# Designing a minibinder for a molybdopterin synthase subunit

The target is the molybdopterin synthase sulfur carrier subunit from an Acidobacteriota bacterium.

Target sequence: MATDIVVEIVLFARIREVCDHKGHISVQVTDGARPVECFEVLCERFPGVRQFRSTLAVAVNEEYSDWEHVLCAGDVLSFIPPVSGG

Starting binder sequence: DMEDFLDLADELMAESQGMSTEEKIALLKEFMRYLKNDDRFKEYWNNKLFRRILRLVVHGVLGFKTARKLIDKIFEEVDNDQ

Here is the predicted structure of the unmutated complex.
Amino acid sequence: MATDIVVEIVLFARIREVCDHKGHISVQVTDGARPVECFEVLCERFPGVRQFRSTLAVAVNEEYSDWEHVLCAGDVLSFIPPVSGG
Amino acid sequence: DMEDFLDLADELMAESQGMSTEEKIALLKEFMRYLKNDDRFKEYWNNKLFRRILRLVVHGVLGFKTARKLIDKIFEEVDNDQ
Repeated sequence: MATDIVVEIVLFARIREVCDHKGHISVQVTDGARPVECFEVLCERFPGVRQFRSTLAVAVNEEYSDWEHVLCAGDVLSFIPPVSGG
Repeated sequence: DMEDFLDLADELMAESQGMSTEEKIALLKEFMRYLKNDDRFKEYWNNKLFRRILRLVVHGVLGFKTARKLIDKIFEEVDNDQ
């Protein structure tokens, strides 16, 4: 049977602002899910997150990754916003 | 509290903009020593999840293309402080 896994999402900066200032969110996704699927679940909960899709980098387990990396249970996923000019 | 830590991390990343790599390393070491001694965070210093998230913050300051050896050395130096 297909089972769901839990992925831990860590968020920073302006993304946290559109997620009720939450920086650590657990999402439940189908086994074999990728960062793109986790991002869609996040957007369903917090629609404002979608505005960042094109600018974010993806990190999995503290290493640079991409939107198509196959995730495992207990993986830590992060969406890294670009550094703002300041 | 994780949200308190992430608030501090966001401020750190903003403060580091425009700094040289050497300045960023010094700033990171200062921040990490603060966490190691702060009553709110010191009990989590050896917590696996906290360390993983802290490693993400270090990557955020230095850039994710930064050599893993450099980041490991930063952690090693702070871990070995008296």

All structures and binding effects here are predicted by computer, not measured in a laboratory.

## 1. Position 60

Problem: The starting binder is our first template, the design to beat. What happens if we change G to H at position 60, in its third helix?

Solution: Computed binding goes up, and this variant becomes the template. Glycine makes no steady contact, whereas H60 packs against target F12, probably covering exposed aromatic surface. Binder E3 loses a backbone hydrogen bond to target R16.

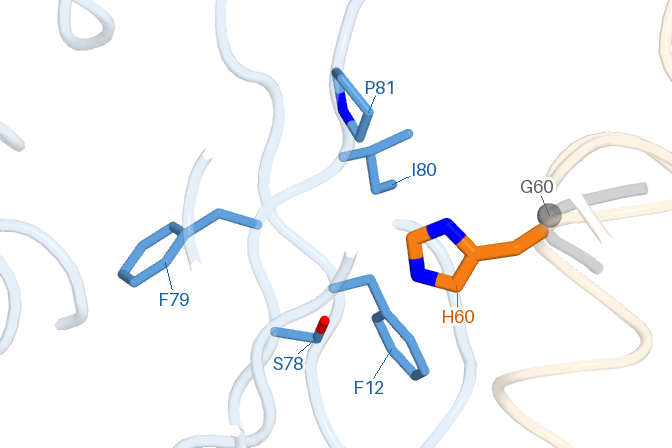
G to H at position 60 near target F12 and I80, with the old side chain gray, the new one orange and target residues blue. These views use one predicted model apiece and draw its polar contacts as dashes; the text counts only contacts that most of the models share.

## 2. Position 64

Problem: How does F to V at position 64, in the loop after helix 3, fare?

Solution: The change is predicted to be harmful, so F64 stays. Its ring lies against target A59, Y64 and I80, while valine reaches only Y64. The short, branched side chain seems too small to span this patch.

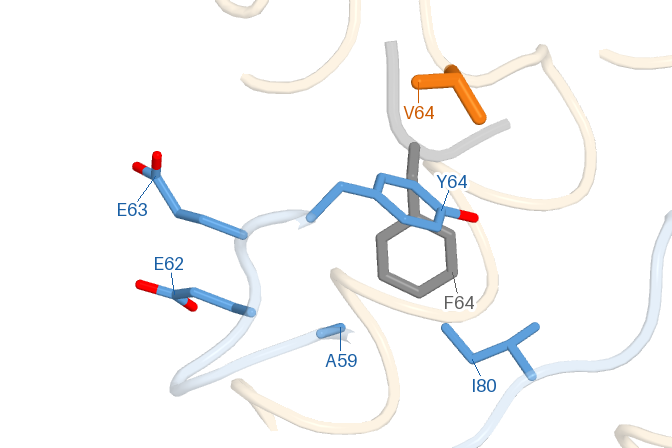
F to V at position 64, with target A59, Y64 and I80.

## 3. Positions 3, 55 and 68

Problem: What follows from E to P at position 3 (helix 1) with R to K at positions 55 (helix 3) and 68 (helix 4)?

Solution: Computed binding goes down, and the template stands. Proline gives up E3's salt bridge to target R16, packing on K22 and hydrogen bond to the G23 backbone. Binder K55 still touches target E62, but K68 loses arginine's salt bridge to target E63. Either lost charge pair could matter.

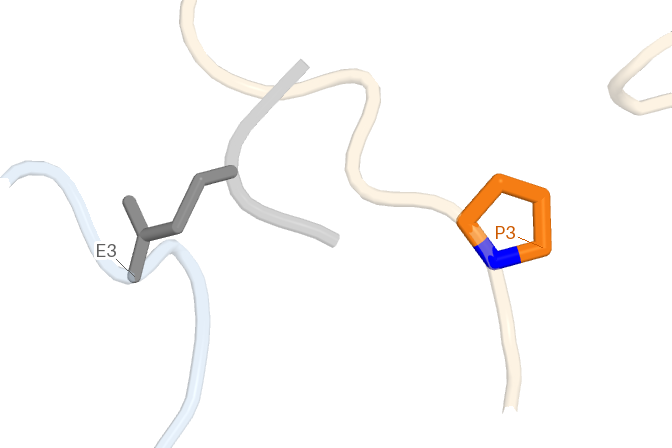
E to P at position 3, with the old binder laid onto the new pose.

## 4. Positions 49 and 52

Problem: Does helix 3 benefit from L to S at position 49 and R to Q at position 52?

Solution: The pair is predicted to be damaging and is dropped. Binder L49 only grazes the target, and serine makes no steady contact. R52 forms a salt bridge with target E62, hydrogen-bonds to N61 and packs on V76; neutral glutamine merely rests against E62. That loss is a plausible cause, though untested alone.

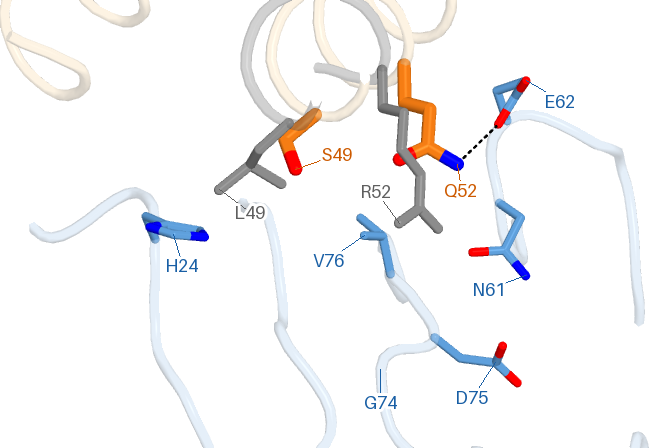
L to S at position 49 and R to Q at position 52, with target N61, E62 and V76.

## 5. Position 57

Problem: What does V to I at position 57, in helix 3, do?

Solution: It is predicted to be harmful, and valine stays. Both residues touch target F12, but binder H60 now loses F12, and binder R52 stops packing on target E62 and V76. The extra carbon may nudge the helix out of place.

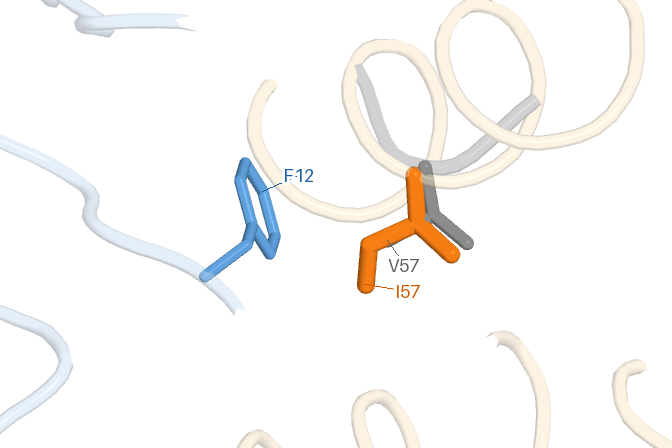
V to I at position 57, beside target F12.

## 6. Position 30

Problem: What about E to D at position 30, in helix 2?

Solution: The change is predicted to be harmless but brings no gain, so it is not kept. Neither acid has a steady contact with the target.

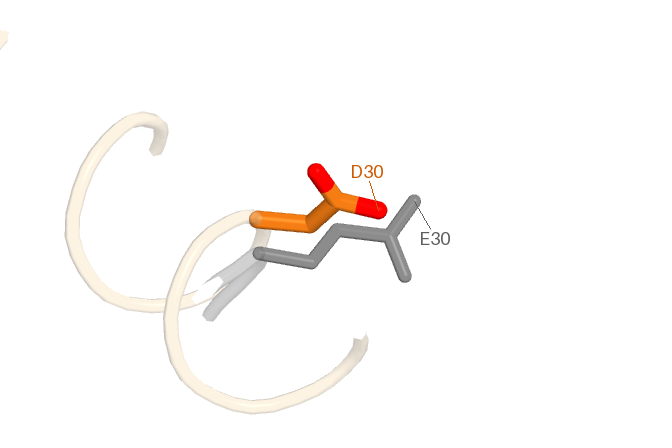
E to D at position 30, with no target residue close enough to draw.

## 7. Positions 2 and 7

Problem: How does helix 1 take M to S at position 2 and D to E at position 7?

Solution: Computed binding goes down sharply, and both are discarded. In the template, M2 brushes target H24 and D7 forms a salt bridge with target R16. The variant has no reliable placement on the target, so we cannot tell which contact fails.

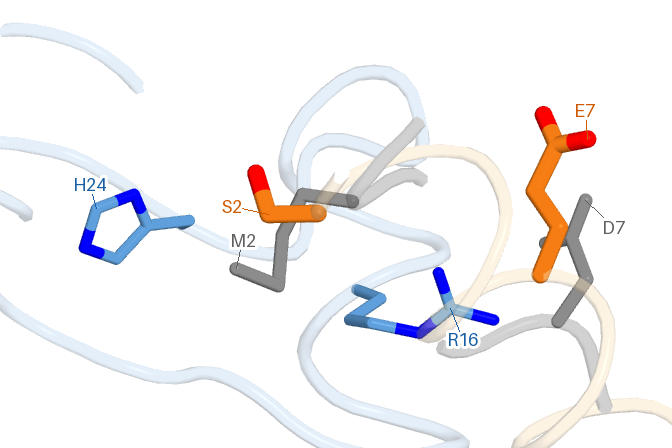
M to S at position 2 and D to E at position 7, with target R16 and H24.

## 8. Positions 64 and 65

Problem: What comes of F to M at position 64 and K to L at position 65, both in the loop?

Solution: Together they are predicted to be severely damaging and are left behind. No trustworthy binding arrangement emerges. Methionine removes the ring that covers target A59, Y64 and I80, while leucine replaces a charged residue with no steady contact. Either may contribute.

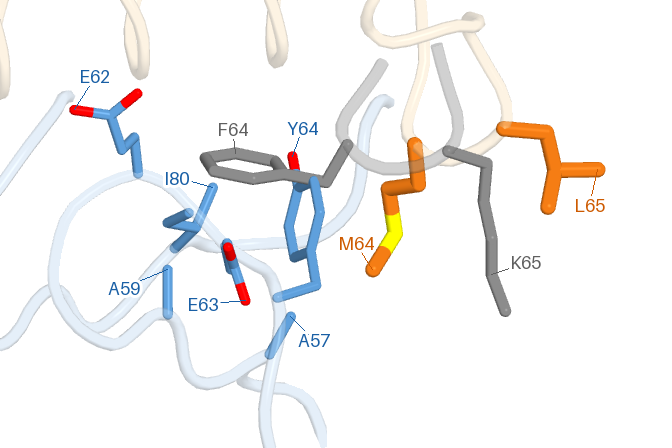
F to M at position 64 and K to L at position 65, with target A59, Y64 and I80.

## 9. Positions 52 and 59

Problem: Where do R to K at position 52 and H to A at position 59, both in helix 3, lead?

Solution: The pair is predicted to be advantageous and enters the template. Binder K52 keeps target V76 but trades N61 and E62 for a hydrogen bond to the G74 backbone. Alanine gives up histidine's hydrogen bond to the target E62 backbone. Binder H60 slips off target F12, while binder M2, E3 and L6 gain contacts with target H24, suggesting that the whole binder settles differently.

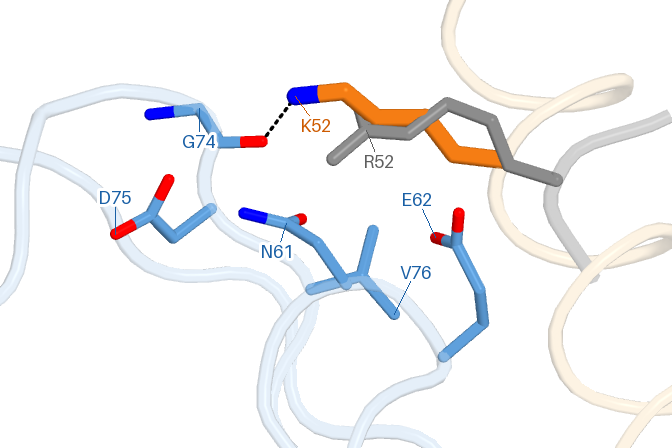
R to K at position 52, with target N61, E62, G74 and V76.

## 10. Position 13

Problem: What is the effect of M to I at position 13, in helix 1?

Solution: Computed binding goes up, and I13 is carried forward. Both side chains pack on target F12, but the stiffer isoleucine may seat the binder better. Binder H60 regains F12 as L6 leaves it, and binder A59 and K65 now pack on target E62 and Y64, respectively.

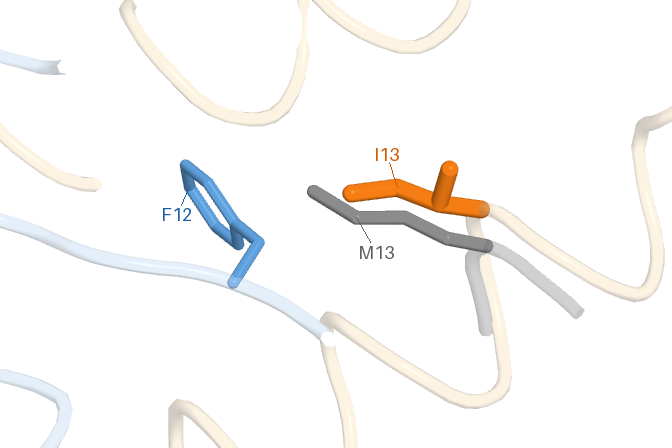
M to I at position 13, beside target F12.

## 11. Positions 10, 64 and 65

Problem: What if we combine D to E at position 10 (helix 1), F to M at position 64 and K to A at position 65?

Solution: The combination is predicted to be harmful and is set aside. Binder E10 keeps target F12 and A13 but loses aspartate's salt bridge to R16, so equal charge does not guarantee equal geometry. Binder M64 misses target A59, and binder A65 scarcely reaches target Y64. The blame cannot be divided.

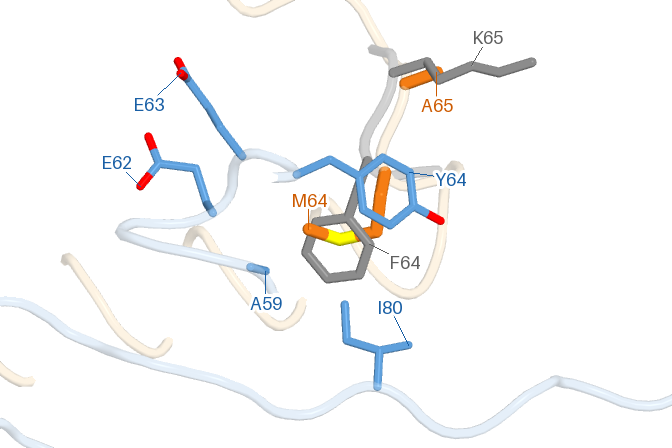
F to M at position 64 and K to A at position 65, with target A59, Y64 and I80.

## 12. Position 52

Problem: Is K to M at position 52 an improvement?

Solution: Computed binding goes down steeply, so lysine stays. Methionine still packs on target V76 but cannot donate the hydrogen bond to the G74 backbone. This position appears to need a charged, hydrogen-bonding tip as well as length.

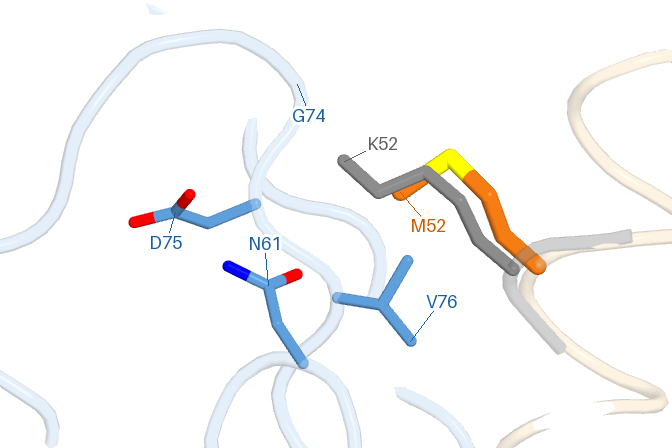
K to M at position 52, with target G74 and V76.

## 13. Position 56

Problem: How does L to F at position 56, in helix 3, compare?

Solution: It is predicted to be tolerated, without advantage, and L56 remains. The ring keeps target F12 and S78, loses V10, and adds A59, N61 and V76, while binder I53 loses V76. Touching more residues need not improve predicted binding.

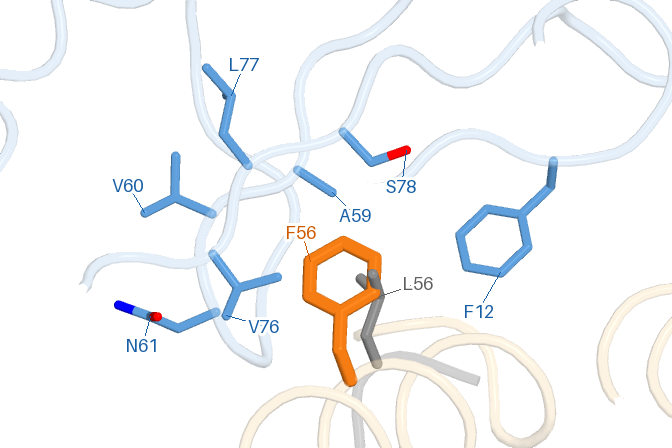
L to F at position 56, with target F12, A59, V76 and S78.

## 14. Positions 52 and 60

Problem: What results from K to R at position 52 with H to F at position 60?

Solution: The pair is predicted to be damaging and is not adopted. Arginine keeps target G74 and V76 and adds a hydrogen bond to N61. Phenylalanine keeps target F12 but trades I80 for P81. Binder L6 and I53 lose target V10 and V76, respectively, though the contacts single out neither change.

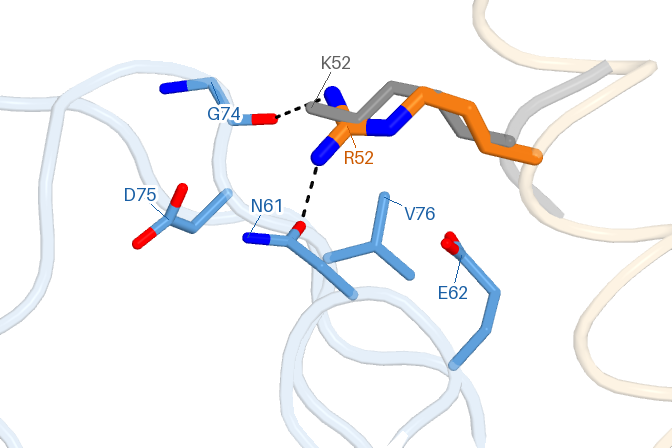
K to R at position 52, with target N61, G74 and V76.

## 15. Position 6

Problem: What does L to R at position 6, in helix 1, bring?

Solution: The change is predicted to be very harmful, and leucine stays. L6 nestles against target V10, G23 and H24 and makes a backbone hydrogen bond to R16. With arginine, no dependable pose is found, perhaps because a long, positive side chain suits neither nonpolar V10 nor positive R16.

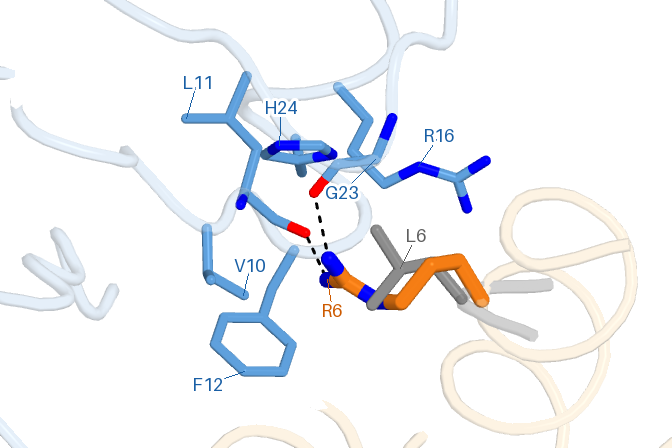
L to R at position 6, with target V10, R16, G23 and H24.

## 16. Positions 1, 39 and 81

Problem: Consider three loop changes: D to S at position 1, D to E at position 39 and D to G at position 81. What happens?

Solution: Computed binding goes up, and all three join the template. None of these positions steadily touches the target before or after, so contacts do not explain the gain.

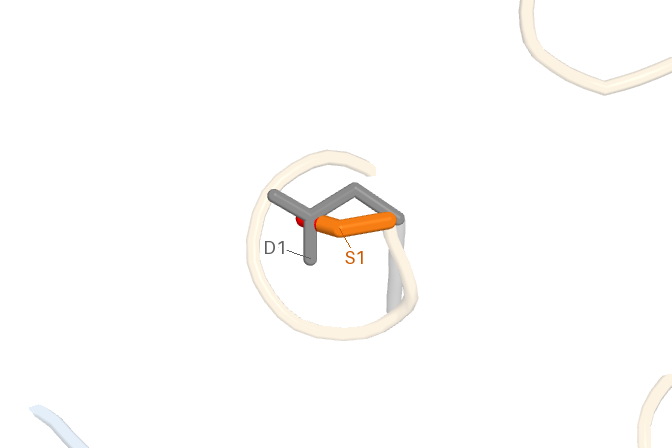
D to S at position 1, with no target residue close enough to draw.

## 17. Positions 46 and 47

Problem: What about N to Q at position 46 and N to E at position 47, in the loop before helix 3?

Solution: Computed binding holds about level, and the template stands. Old and new side chains alike lack steady target contacts.

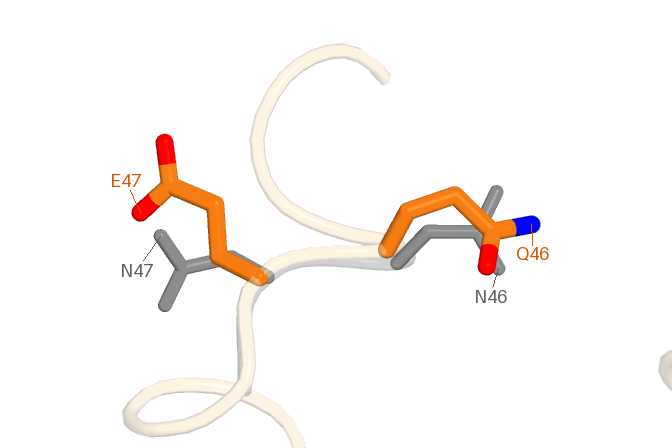
N to Q at position 46 and N to E at position 47, with no target residue close enough to draw.

## 18. Position 30

Problem: How does E to D at position 30 fare on the current template?

Solution: It is again predicted to be harmless, with no benefit, and E30 stays. The position still lies outside the interface.

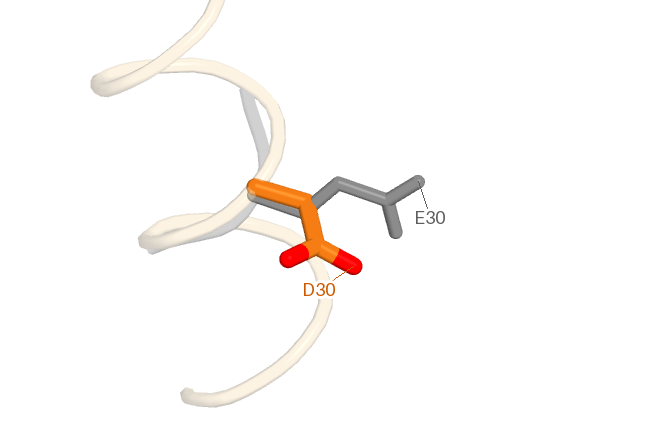
E to D at position 30, with no target residue near enough to show.

## 19. Positions 2 and 57

Problem: What follows from M to F at position 2 and V to L at position 57?

Solution: The pair is predicted to be strongly damaging and is rejected. Binder F2 still packs on target H24, and L57 on target F12. However, binder E3 loses target K22 and H24, and binder L6 shifts from target V10 toward F12 and R16. Added bulk at either site may displace helix 1.

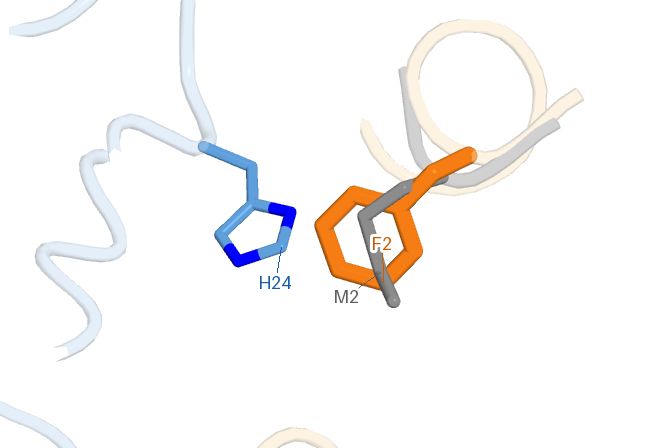
M to F at position 2, beside target H24.

## What this target wants

The best design is variant 16, carrying S1, I13, E39, K52, A59, H60 and G81. Its predicted binding is far better than the starting binder's, and its interface is modelled with confidence.

Final binder sequence: SMEDFLDLADELIAESQGMSTEEKIALLKEFMRYLKNDERFKEYWNNKLFRKILRLVVAHVLGFKTARKLIDKIFEEVDNGQ

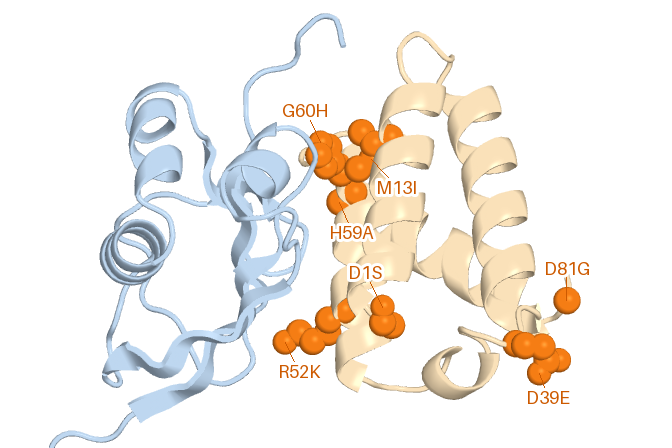
The final complex, with the target pale blue, the binder pale orange and side chains that differ from the start as orange spheres.

The predictions favor closely fitted, mostly nonpolar packing around target V10 and F12, supplied by binder L6, I13, I53, L56, V57 and H60. Position 56 accepts leucine or phenylalanine, but position 57 prefers valine. Binder position 64 favors an aromatic ring across target A59, Y64 and I80.

Around this core, the predictions favor complementary polar groups. Binder acids E3, D7 and D10 pair with target R16, and binder R55 and R68 meet target E62, with R68 also reaching E63. Binder K52, adopted together with a small residue at 59, hydrogen-bonds to the target G74 backbone.

The changes to avoid, as modelled, are arginine at binder position 6, methionine at 52, extra bulk at 57 and a small side chain at 64. Even conservative swaps among the acids facing target R16 deserve caution, though they are tested only alongside other changes.